# Mutating a nanobody against a Planococcus DUF3219 protein

The target was a DUF3219 domain-containing protein from Planococcus, possibly just one domain of it.

Target sequence: MSEIIQLNGRRIETDQLELRSLADGRRQISCDFKVTSDAYHDIAVLLYEMNFRVALPAKDQEFDAVISNYFTDTTNLYKGNEVADYHLELTELAST

Starting nanobody: QVQLVESVGGLVQPGDSLRLSCAASGPTYDIHTWAWFRQVPGKEREFVSHINLLGQTLYADSVEGRFTISRDSAKRTVYLQMNTLAPEDTAAYYCAASRRNFYGNTDEPMFDSWGQGTLVTVSS

This is the structural model for those sequences.
């Protein structure tokens, strides 16, 4: 059963979502998700934004975060009819 | 298999600028993330910068604001513009390439191909 993350309201089904606290009290999310060739452009646009209002409905959590890490496998989604694995990490923005 | 060739480095004075380039030959259509690393003699190789498929860049703290990574996909080339060079920047500079699109990872195993390195010396 997958867990939903919302990035600026956009819903993504994820695998292995983890929420942890850093030493300074900031929250950090790591998760995996699959991206199809059809979804590639929409996900690329989302990743360009870098900063998000993040919601985890299943955990009743909501906060602002920035992408701190992501990577894909070597699948070329431009070729069509492909599915790639993405890994995403988000770190809560520190208050100034 | 991808082969990476860095431009010739050089000897420069403090405050000078230098632009390095690294050209790929072979199947370069698979390169999604480019990076620069450097190694001071006797020390571990360290991350300098990367640029990914989406154009997102990352810099080591020691070079941010002074160095700029860029790429030219048509020329299959990555660049490192190094401004305000200081003696601490003296090192062998290596380009690296990965077939993965990523951001935030600075670990050497993320990269599939490496250049031979080019020496940049900033006189003291």
């Amino acid at each position: 059963m997958s867990e939903i993350i919302q990035l600026n309201g956009r819903r993504i089904e994820t695998d292995q979502l983890e929420l942890r606290s850093l030493a300074d009290g900031r929250r950090q999310i790591s998760c995996d998700f699959k991206v199809t060739s059809d979804a590639y452009h929409d996900i690329a646009v989302l990743l360009y934004e870098m900063n998000f209002r993040v919601a985890l409905p299943a955990k009743d959590q909501e906060f602002d975060a920035v992408i701190s890490n992501y990577f894909t496998d070597t699948t070329n989604l431009y070729k069509g009819n492909e599915v790639a694995d993405y890994h995403l990490e988000l770190t809560e923005l520190a208050s100034t | 298999q991808v082969q990476l060739v860095e431009s010739v480095g050089g000897l420069v004075q403090p405050g000078d600028s230098l632009r390095l380039s690294c050209a790929a030959s072979g199947p370069t259509y698979d390169i999604h993330t480019w990076a620069w690393f450097r190694q001071v003699p006797g020390k571990e190789r360290e991350f300098v910068s990367h640029i990914n498929l989406l154009g997102q860049t990352l810099y080591a703290d020691s070079v941010e604001g002074r160095f700029t990574i860029s790429r030219d996909s048509a020329k299959r080339t990555v660049y490192l513009q190094m401004n305000t060079l200081a003696p601490e920047d003296t090192a062998a500079y290596y380009c690296a390439a990965s077939r993965r699109n990523f951001y935030g990872n600075t670990d050497e195993p993320m990269f599939d191909s490496w250049g031979q390195g080019t020496l940049v010396t900033v006189s003291s």

Residues are numbered sequentially along each chain, without an antibody numbering scheme. All structures and binding effects described here were computed, not measured in a laboratory.

The nanobody's CDR3 lay along a target strand, with binder Asn101 and Tyr103 pairing backbone to backbone with target Thr72 and Tyr70. Binder Arg100, Phe102 and Met110 gathered around target Phe71. From CDR2, Asn52 and Gln56 hydrogen-bonded to target Tyr70, while Leu54 rested against the target's helical Leu47 and Tyr48.

Each variant was built on and compared with the incumbent, the best design so far.

## F102M

After F102M, the nanobody was predicted to bind much more tightly. Like the phenylalanine before it, Met102 in CDR3 packed against target Phe71, and binder Arg100 gained packing with target Thr72 and Asp73. A flexible hydrophobic chain may have fitted beside Phe71 more easily than a rigid ring. This variant became the incumbent.

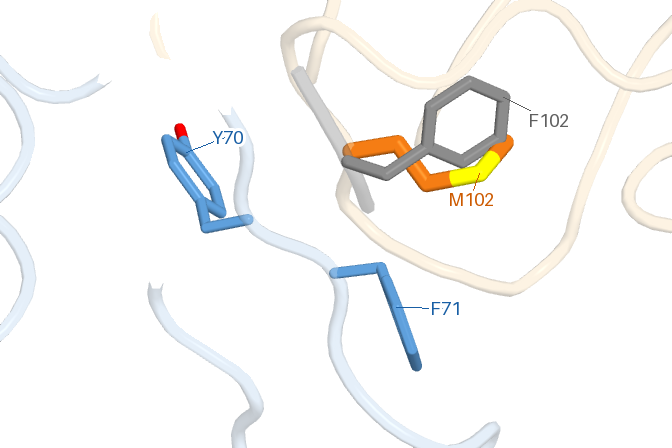
F102M beside target Tyr70 and Phe71, with the old side chain gray, the new one orange and target residues blue. The close-ups each come from a single predicted structure, whose polar contacts are dashed; some don't hold up in repeat predictions, and the text doesn't count them.

## L54M/R100H/N101Y

For mutant L54M/R100H/N101Y, predicted binding was greatly diminished. Met54 exchanged target Leu47 for Ala44, and His100 shifted its packing from target Thr72 to Thr74. Tyr101 kept the backbone pairing and added packing and a hydrogen bond with target Tyr70. New contacts were thus no guarantee of improvement, and the set was dropped.

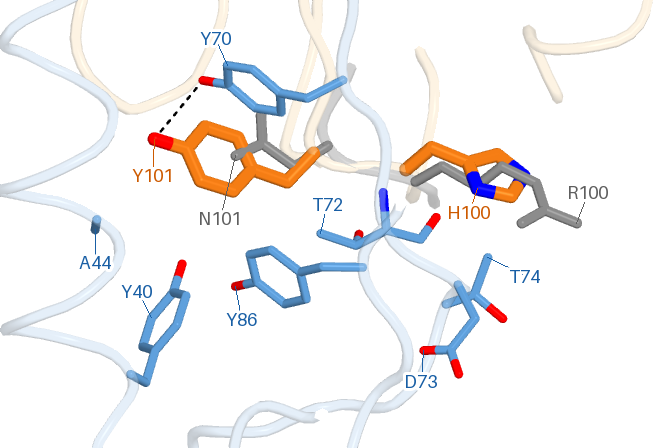
R100H and N101Y near target Tyr70, Thr72, Asp73 and Thr74.

## R100W

R100W was expected to weaken binding and was discarded. Tryptophan packed against target Phe71, Thr72 and Asp73 but lacked arginine's hydrogen bond to the Thr72 backbone. Neighboring binder residues Arg99 and Asn101 also lost contacts, suggesting that the bulky ring unsettled this part of CDR3.

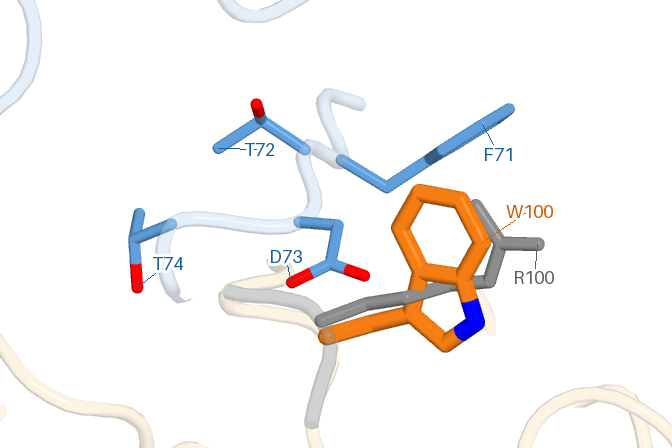
R100W beside target Phe71, Thr72, Asp73 and Thr74.

## H32E/M102F/M110L

Following H32E/M102F/M110L, modelled binding was far worse than the incumbent's. Glu32 in CDR1 only grazed target Thr72, and Leu110 lost methionine's contact with target Phe71. With phenylalanine back at 102, binder Arg100 gave up the packing it had gained, consistent with the F102M result. None of these mutations was kept.

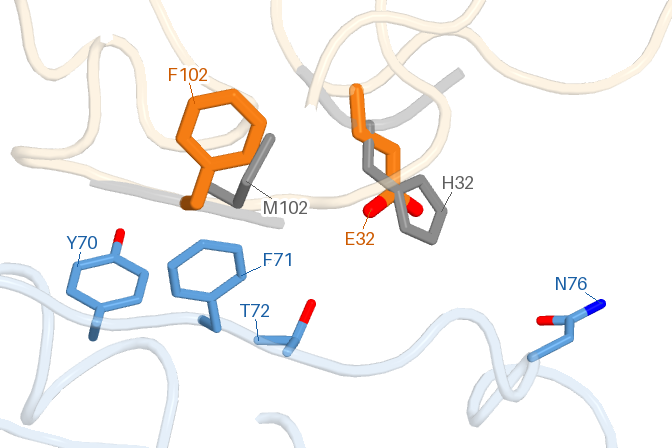
M102F and H32E near target Tyr70, Phe71, Thr72 and Asn76.

## R100H

Here R100H, on its own, sharply lowered predicted binding. The nanobody adopted a different pose, with His100 meeting target Leu77 and Tyr78 instead of Thr72 and Asp73. Histidine is shorter and mostly uncharged, so it may have lacked the reach or charge that suited this site beside the acidic Asp73. Arginine stayed.

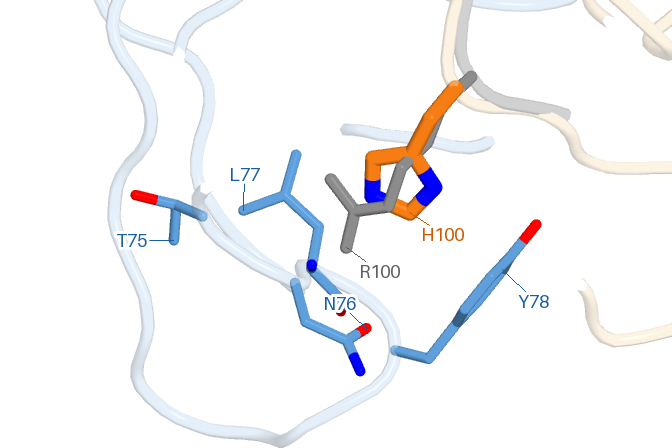
R100H near target Thr75, Asn76, Leu77 and Tyr78, with the old binder laid onto the new pose.

## N101L

After N101L, the nanobody was predicted to bind more tightly. Leucine kept the backbone hydrogen bonds to target Thr72 and added packing against Tyr70, whose ring plausibly suited a compact hydrophobic neighbor better than a polar amide. Elsewhere, binder Asp30 gained a hydrogen bond to target Asn76, while Leu54 loosened from the helix. N101L joined F102M in the incumbent.

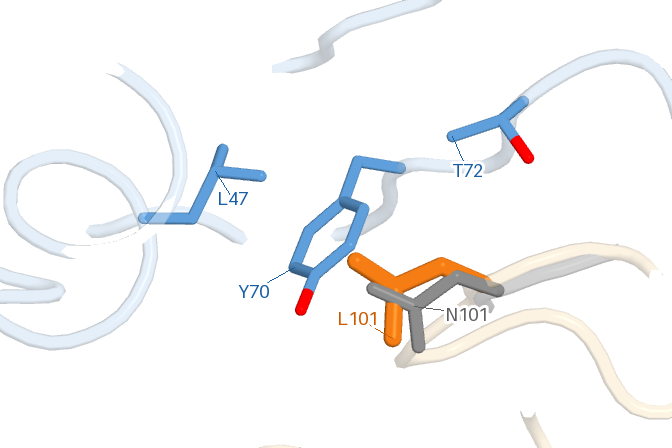
N101L beside target Leu47, Tyr70 and Thr72.

## D30Y/R100E/Y103F

Mutant D30Y/R100E/Y103F showed greatly diminished binding in the prediction and was set aside. It had no reliable pose from which to read contacts. The mutations replaced the binder's partner for target Asn76, reversed the charge at 100 and removed a hydroxyl from the ring lying against target Met50 and Tyr70. Their effects could not be separated.

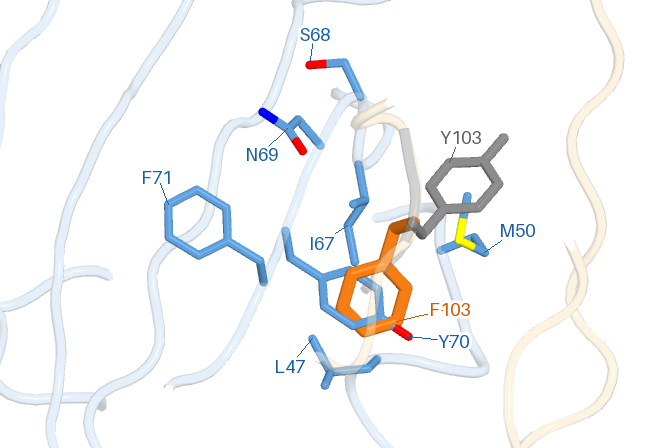
Y103F near target Met50, Ser68 and Tyr70, with the variant laid onto the earlier design's pose.

## D30E/N52G/L54M

D30E/N52G/L54M was expected to weaken binding severely, and it too lacked a dependable pose. Glycine removed the CDR2 amide that had hydrogen-bonded to target Tyr70, while the other mutations lengthened side chains near target Asn76 and the helix. The lost hydrogen bond was a plausible but unisolated cause. The incumbent stood.

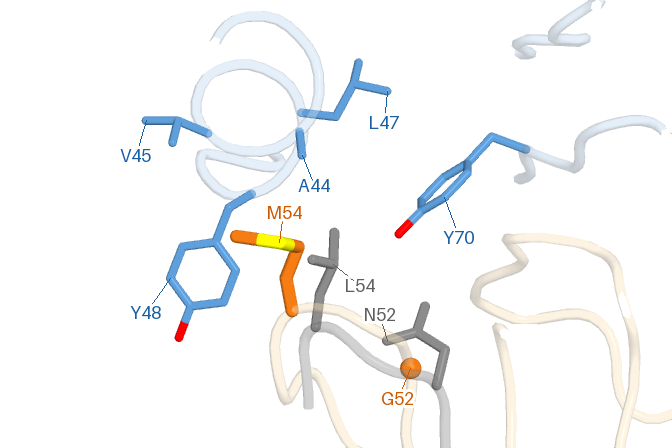
L54M and N52G near target Ala44, Leu47, Tyr48 and Tyr70.

## T106N

Following T106N, the target was predicted to be bound far less well than by the incumbent. Neither side chain at this CDR3 position made steady target contact, although binder Arg100 lost its packing against target Thr74. The contacts did not explain so large a drop. Threonine was retained.

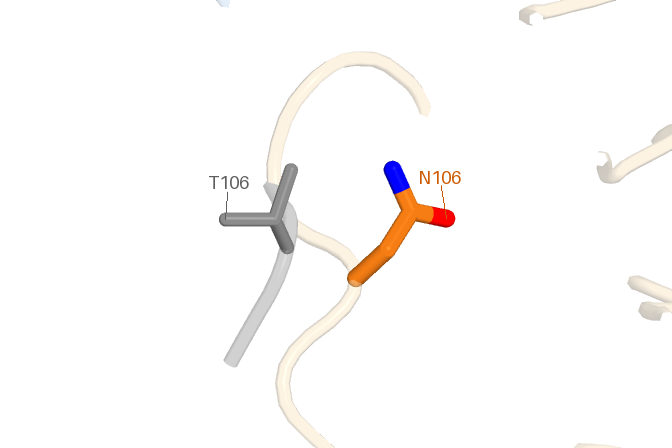
T106N, with no target residue close enough to be drawn.

## I31F

Here I31F kept predicted binding roughly steady. Neither isoleucine nor phenylalanine at this CDR1 position consistently touched the target, so the larger hydrophobic surface apparently found no partner. The mutation was not carried forward.

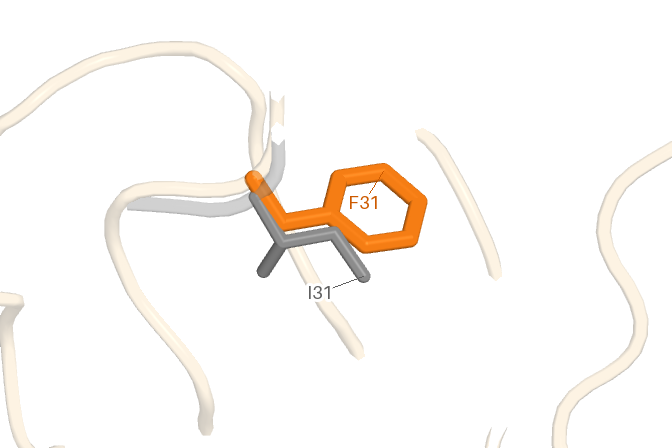
I31F, with no target residue near enough to show.

## M102G

After M102G, the nanobody was predicted to bind far more loosely, with no convincing pose. Glycine removed the side chain covering target Phe71 and would have made the paired backbone more flexible. Position 102 therefore seemed to need hydrophobic bulk, with methionine fitting better than phenylalanine. Met102 stayed.

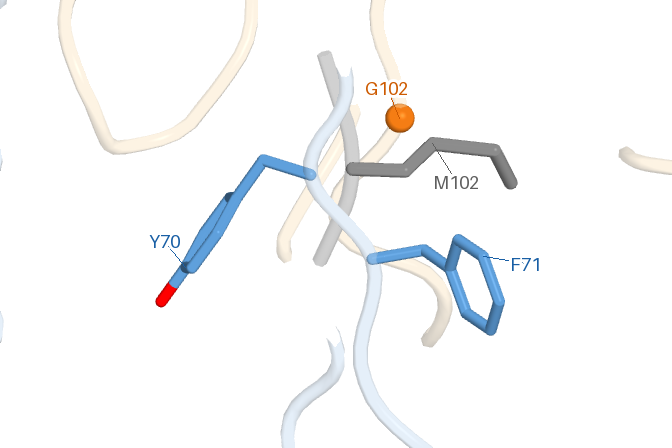
M102G beside target Tyr70 and Phe71.

## H32R/P109S/F111Y

For mutant H32R/P109S/F111Y, predicted binding was enhanced. His32 had brushed target Tyr40, whereas Arg32 lightly touched the loop from Asp73 to Asn76. Positions 109 and 111 in CDR3 made no steady target contact before or after. Positive charge near Asp73 or a change in CDR3 shape may have helped, but no single mutation could be credited. All three entered the incumbent.

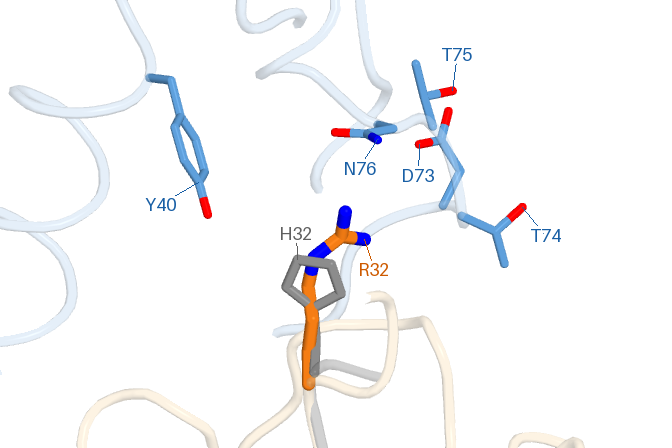
H32R near target Tyr40 and the loop from Asp73 to Asn76.

## R32K/L101N/M102F

R32K/L101N/M102F was expected to weaken binding greatly and was rejected. Lys32 skimmed less of the target loop, Asn101 lost leucine's packing against target Tyr70, and Phe102 still met Phe71. Binder Arg99, Arg100 and Asn105 also lost contacts. The result agreed with the earlier single mutations at 101 and 102, leaving lysine's own effect unknown.

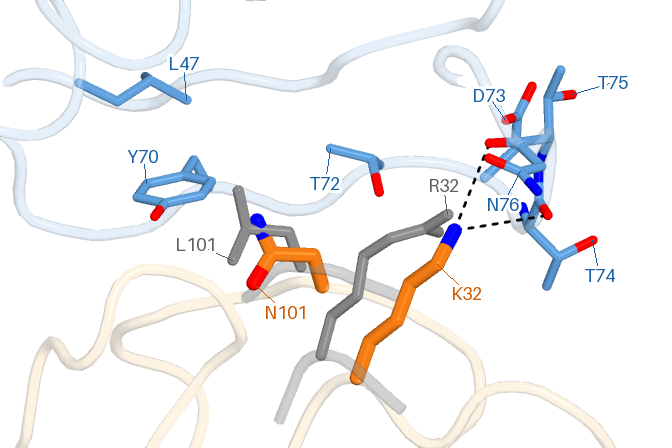
L101N and R32K near target Tyr70 and residues Thr72 to Asn76.

## R100G

Following R100G, modelled binding fell far below the incumbent's. Arginine had hydrogen-bonded to the backbone of target Thr72 and packed against Thr72 and Thr74, whereas glycine made only glancing contact. Together with tryptophan and histidine, this suggested a preference for a long, flexible, positive side chain. Arg100 remained.

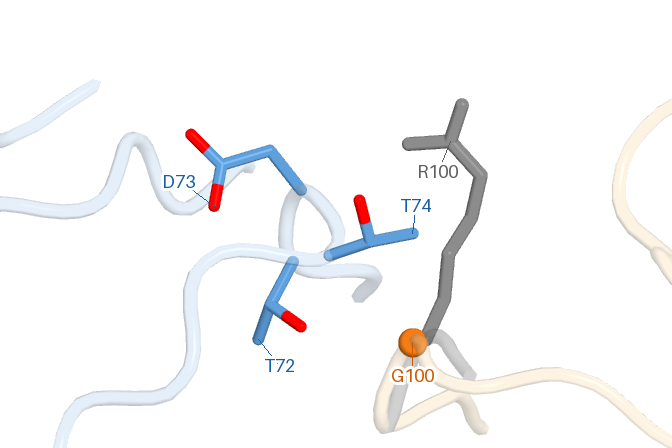
R100G beside target Thr72, Asp73 and Thr74.

## Q56V/M102F/N105L

Here Q56V/M102F/N105L steeply lowered predicted binding and left the pose uncertain. Valine could not have reproduced Gln56's hydrogen bonds to target Tyr70 and the Leu47 backbone. Asn105 had bonded to target Asn69 through its own backbone, so leucine's effect was less obvious. The less favored Phe102 further clouded attribution, and the variant was dropped.

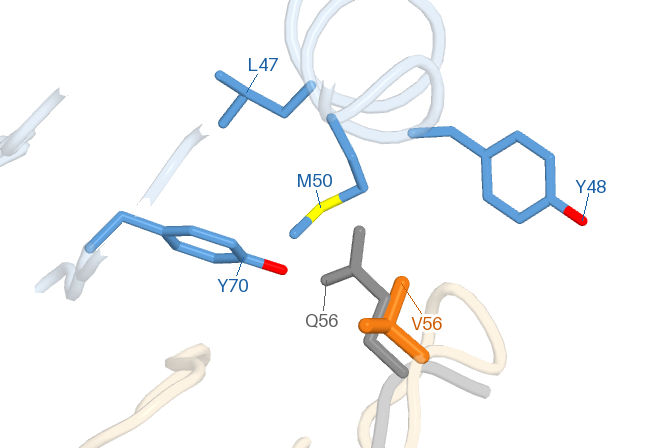
Q56V near target Leu47, Tyr48, Met50 and Tyr70.

## D30E/L101R/G104A

After D30E/L101R/G104A, the nanobody was predicted to bind much more loosely. Arg101 kept the backbone pairing but packed against target Tyr40 and Thr72 instead of Tyr70. Glu30 lost aspartate's faint contact with target Asn76, while Ala104, like glycine, grazed Ser68 and Asn69. Binder Arg32 gained a hydrogen bond to Asn76, but Gln56 lost its Tyr70 packing and Asn105 its bond to Asn69. Poorer coverage of Tyr70 may have contributed. The incumbent was unchanged.

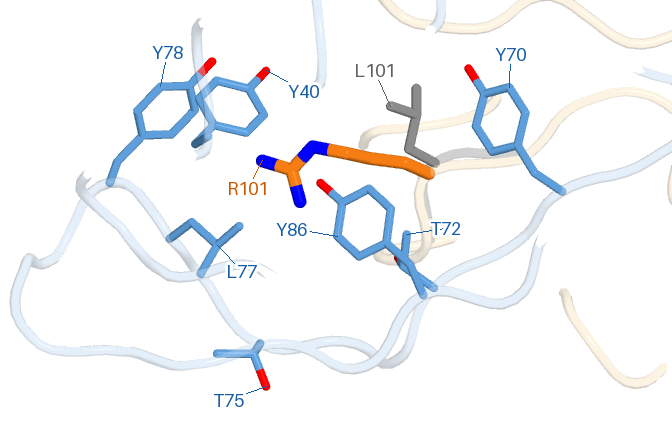
L101R near target Tyr40, Tyr70 and Thr72.

## G104D

Mutant G104D had greatly diminished predicted binding, with no trustworthy pose, and was discarded. Gly104 had sat close to target Ser68 and Asn69. Aspartate may have crowded that strand, restricted the CDR3 backbone or been repelled by nearby target Glu89.

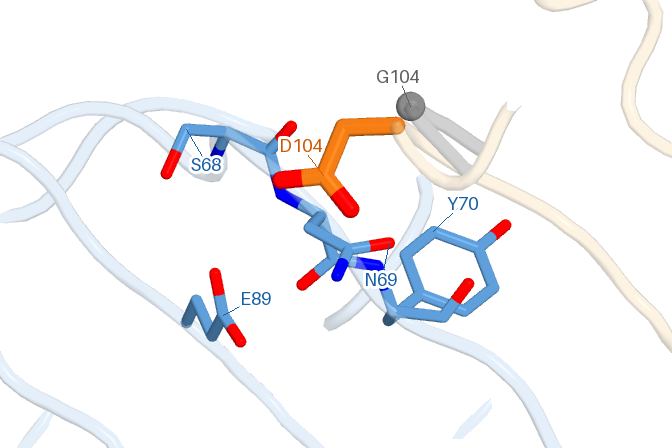
G104D near target Ser68, Asn69 and Glu89, with the variant laid onto the earlier design's pose.

## Y103F/G104D/N105D

Y103F/G104D/N105D was expected to weaken binding severely, again without a settled pose. It altered the CDR3 stretch running along target Ser68 to Tyr70, removing a hydroxyl and adding adjacent negative charges. G104D alone had produced a similar result, so little could be concluded about the other mutations. None was kept.

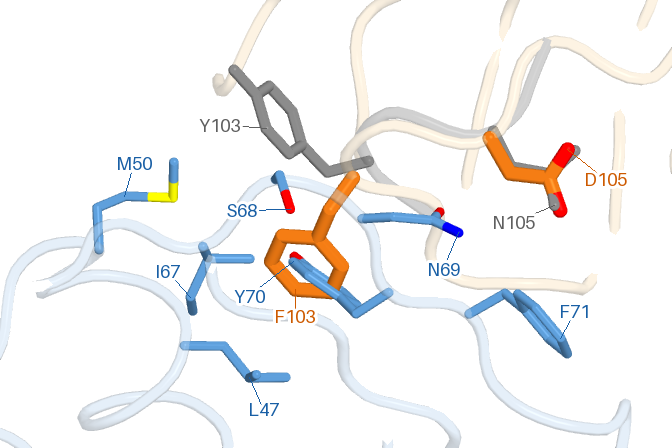
Y103F and N105D near target Met50, Ser68, Asn69 and Tyr70, with the variant laid onto the earlier design's pose.

## The resulting design and what the target favors

The best design carried H32R/N101L/F102M/P109S/F111Y. It was predicted to bind far better than the starting nanobody, through a confidently modelled interface.

Final sequence: QVQLVESVGGLVQPGDSLRLSCAASGPTYDIRTWAWFRQVPGKEREFVSHINLLGQTLYADSVEGRFTISRDSAKRTVYLQMNTLAPEDTAAYYCAASRRLMYGNTDESMYDSWGQGTLVTVSS

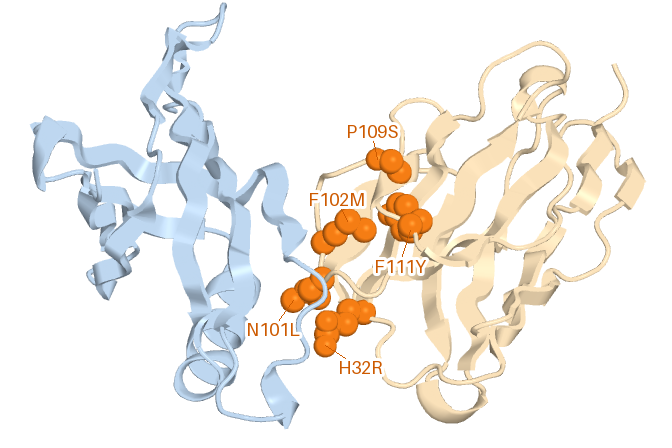
The whole final complex, with the target pale blue, the binder pale orange and side chains that differ from the start as orange spheres.

The predictions favored a CDR3 that paired its backbone with target Tyr70 and Thr72 and covered the strand's aromatic rings with aliphatic side chains: Leu101 against Tyr70 and Met102 against Phe71. They also favored the long, positive Arg100 beside target Thr72 to Thr74, and glycine at 104.

Other binder contacts persisted, although their importance was never isolated. Asn52 and Gln56 offered amides to target Tyr70, Leu54 met Leu47, Tyr103 lay against Met50, Ser68 and Tyr70, and Met110 packed against Phe71. Arg99 rested on target Thr74, and the Asn105 backbone bonded to Asn69. Arg32, Ser109 and Tyr111 were favored only as a set.

The predictions argued against tryptophan, histidine or glycine at binder position 100, phenylalanine or glycine at 102, aspartate at 104 and, despite its lack of steady target contact, asparagine at 106.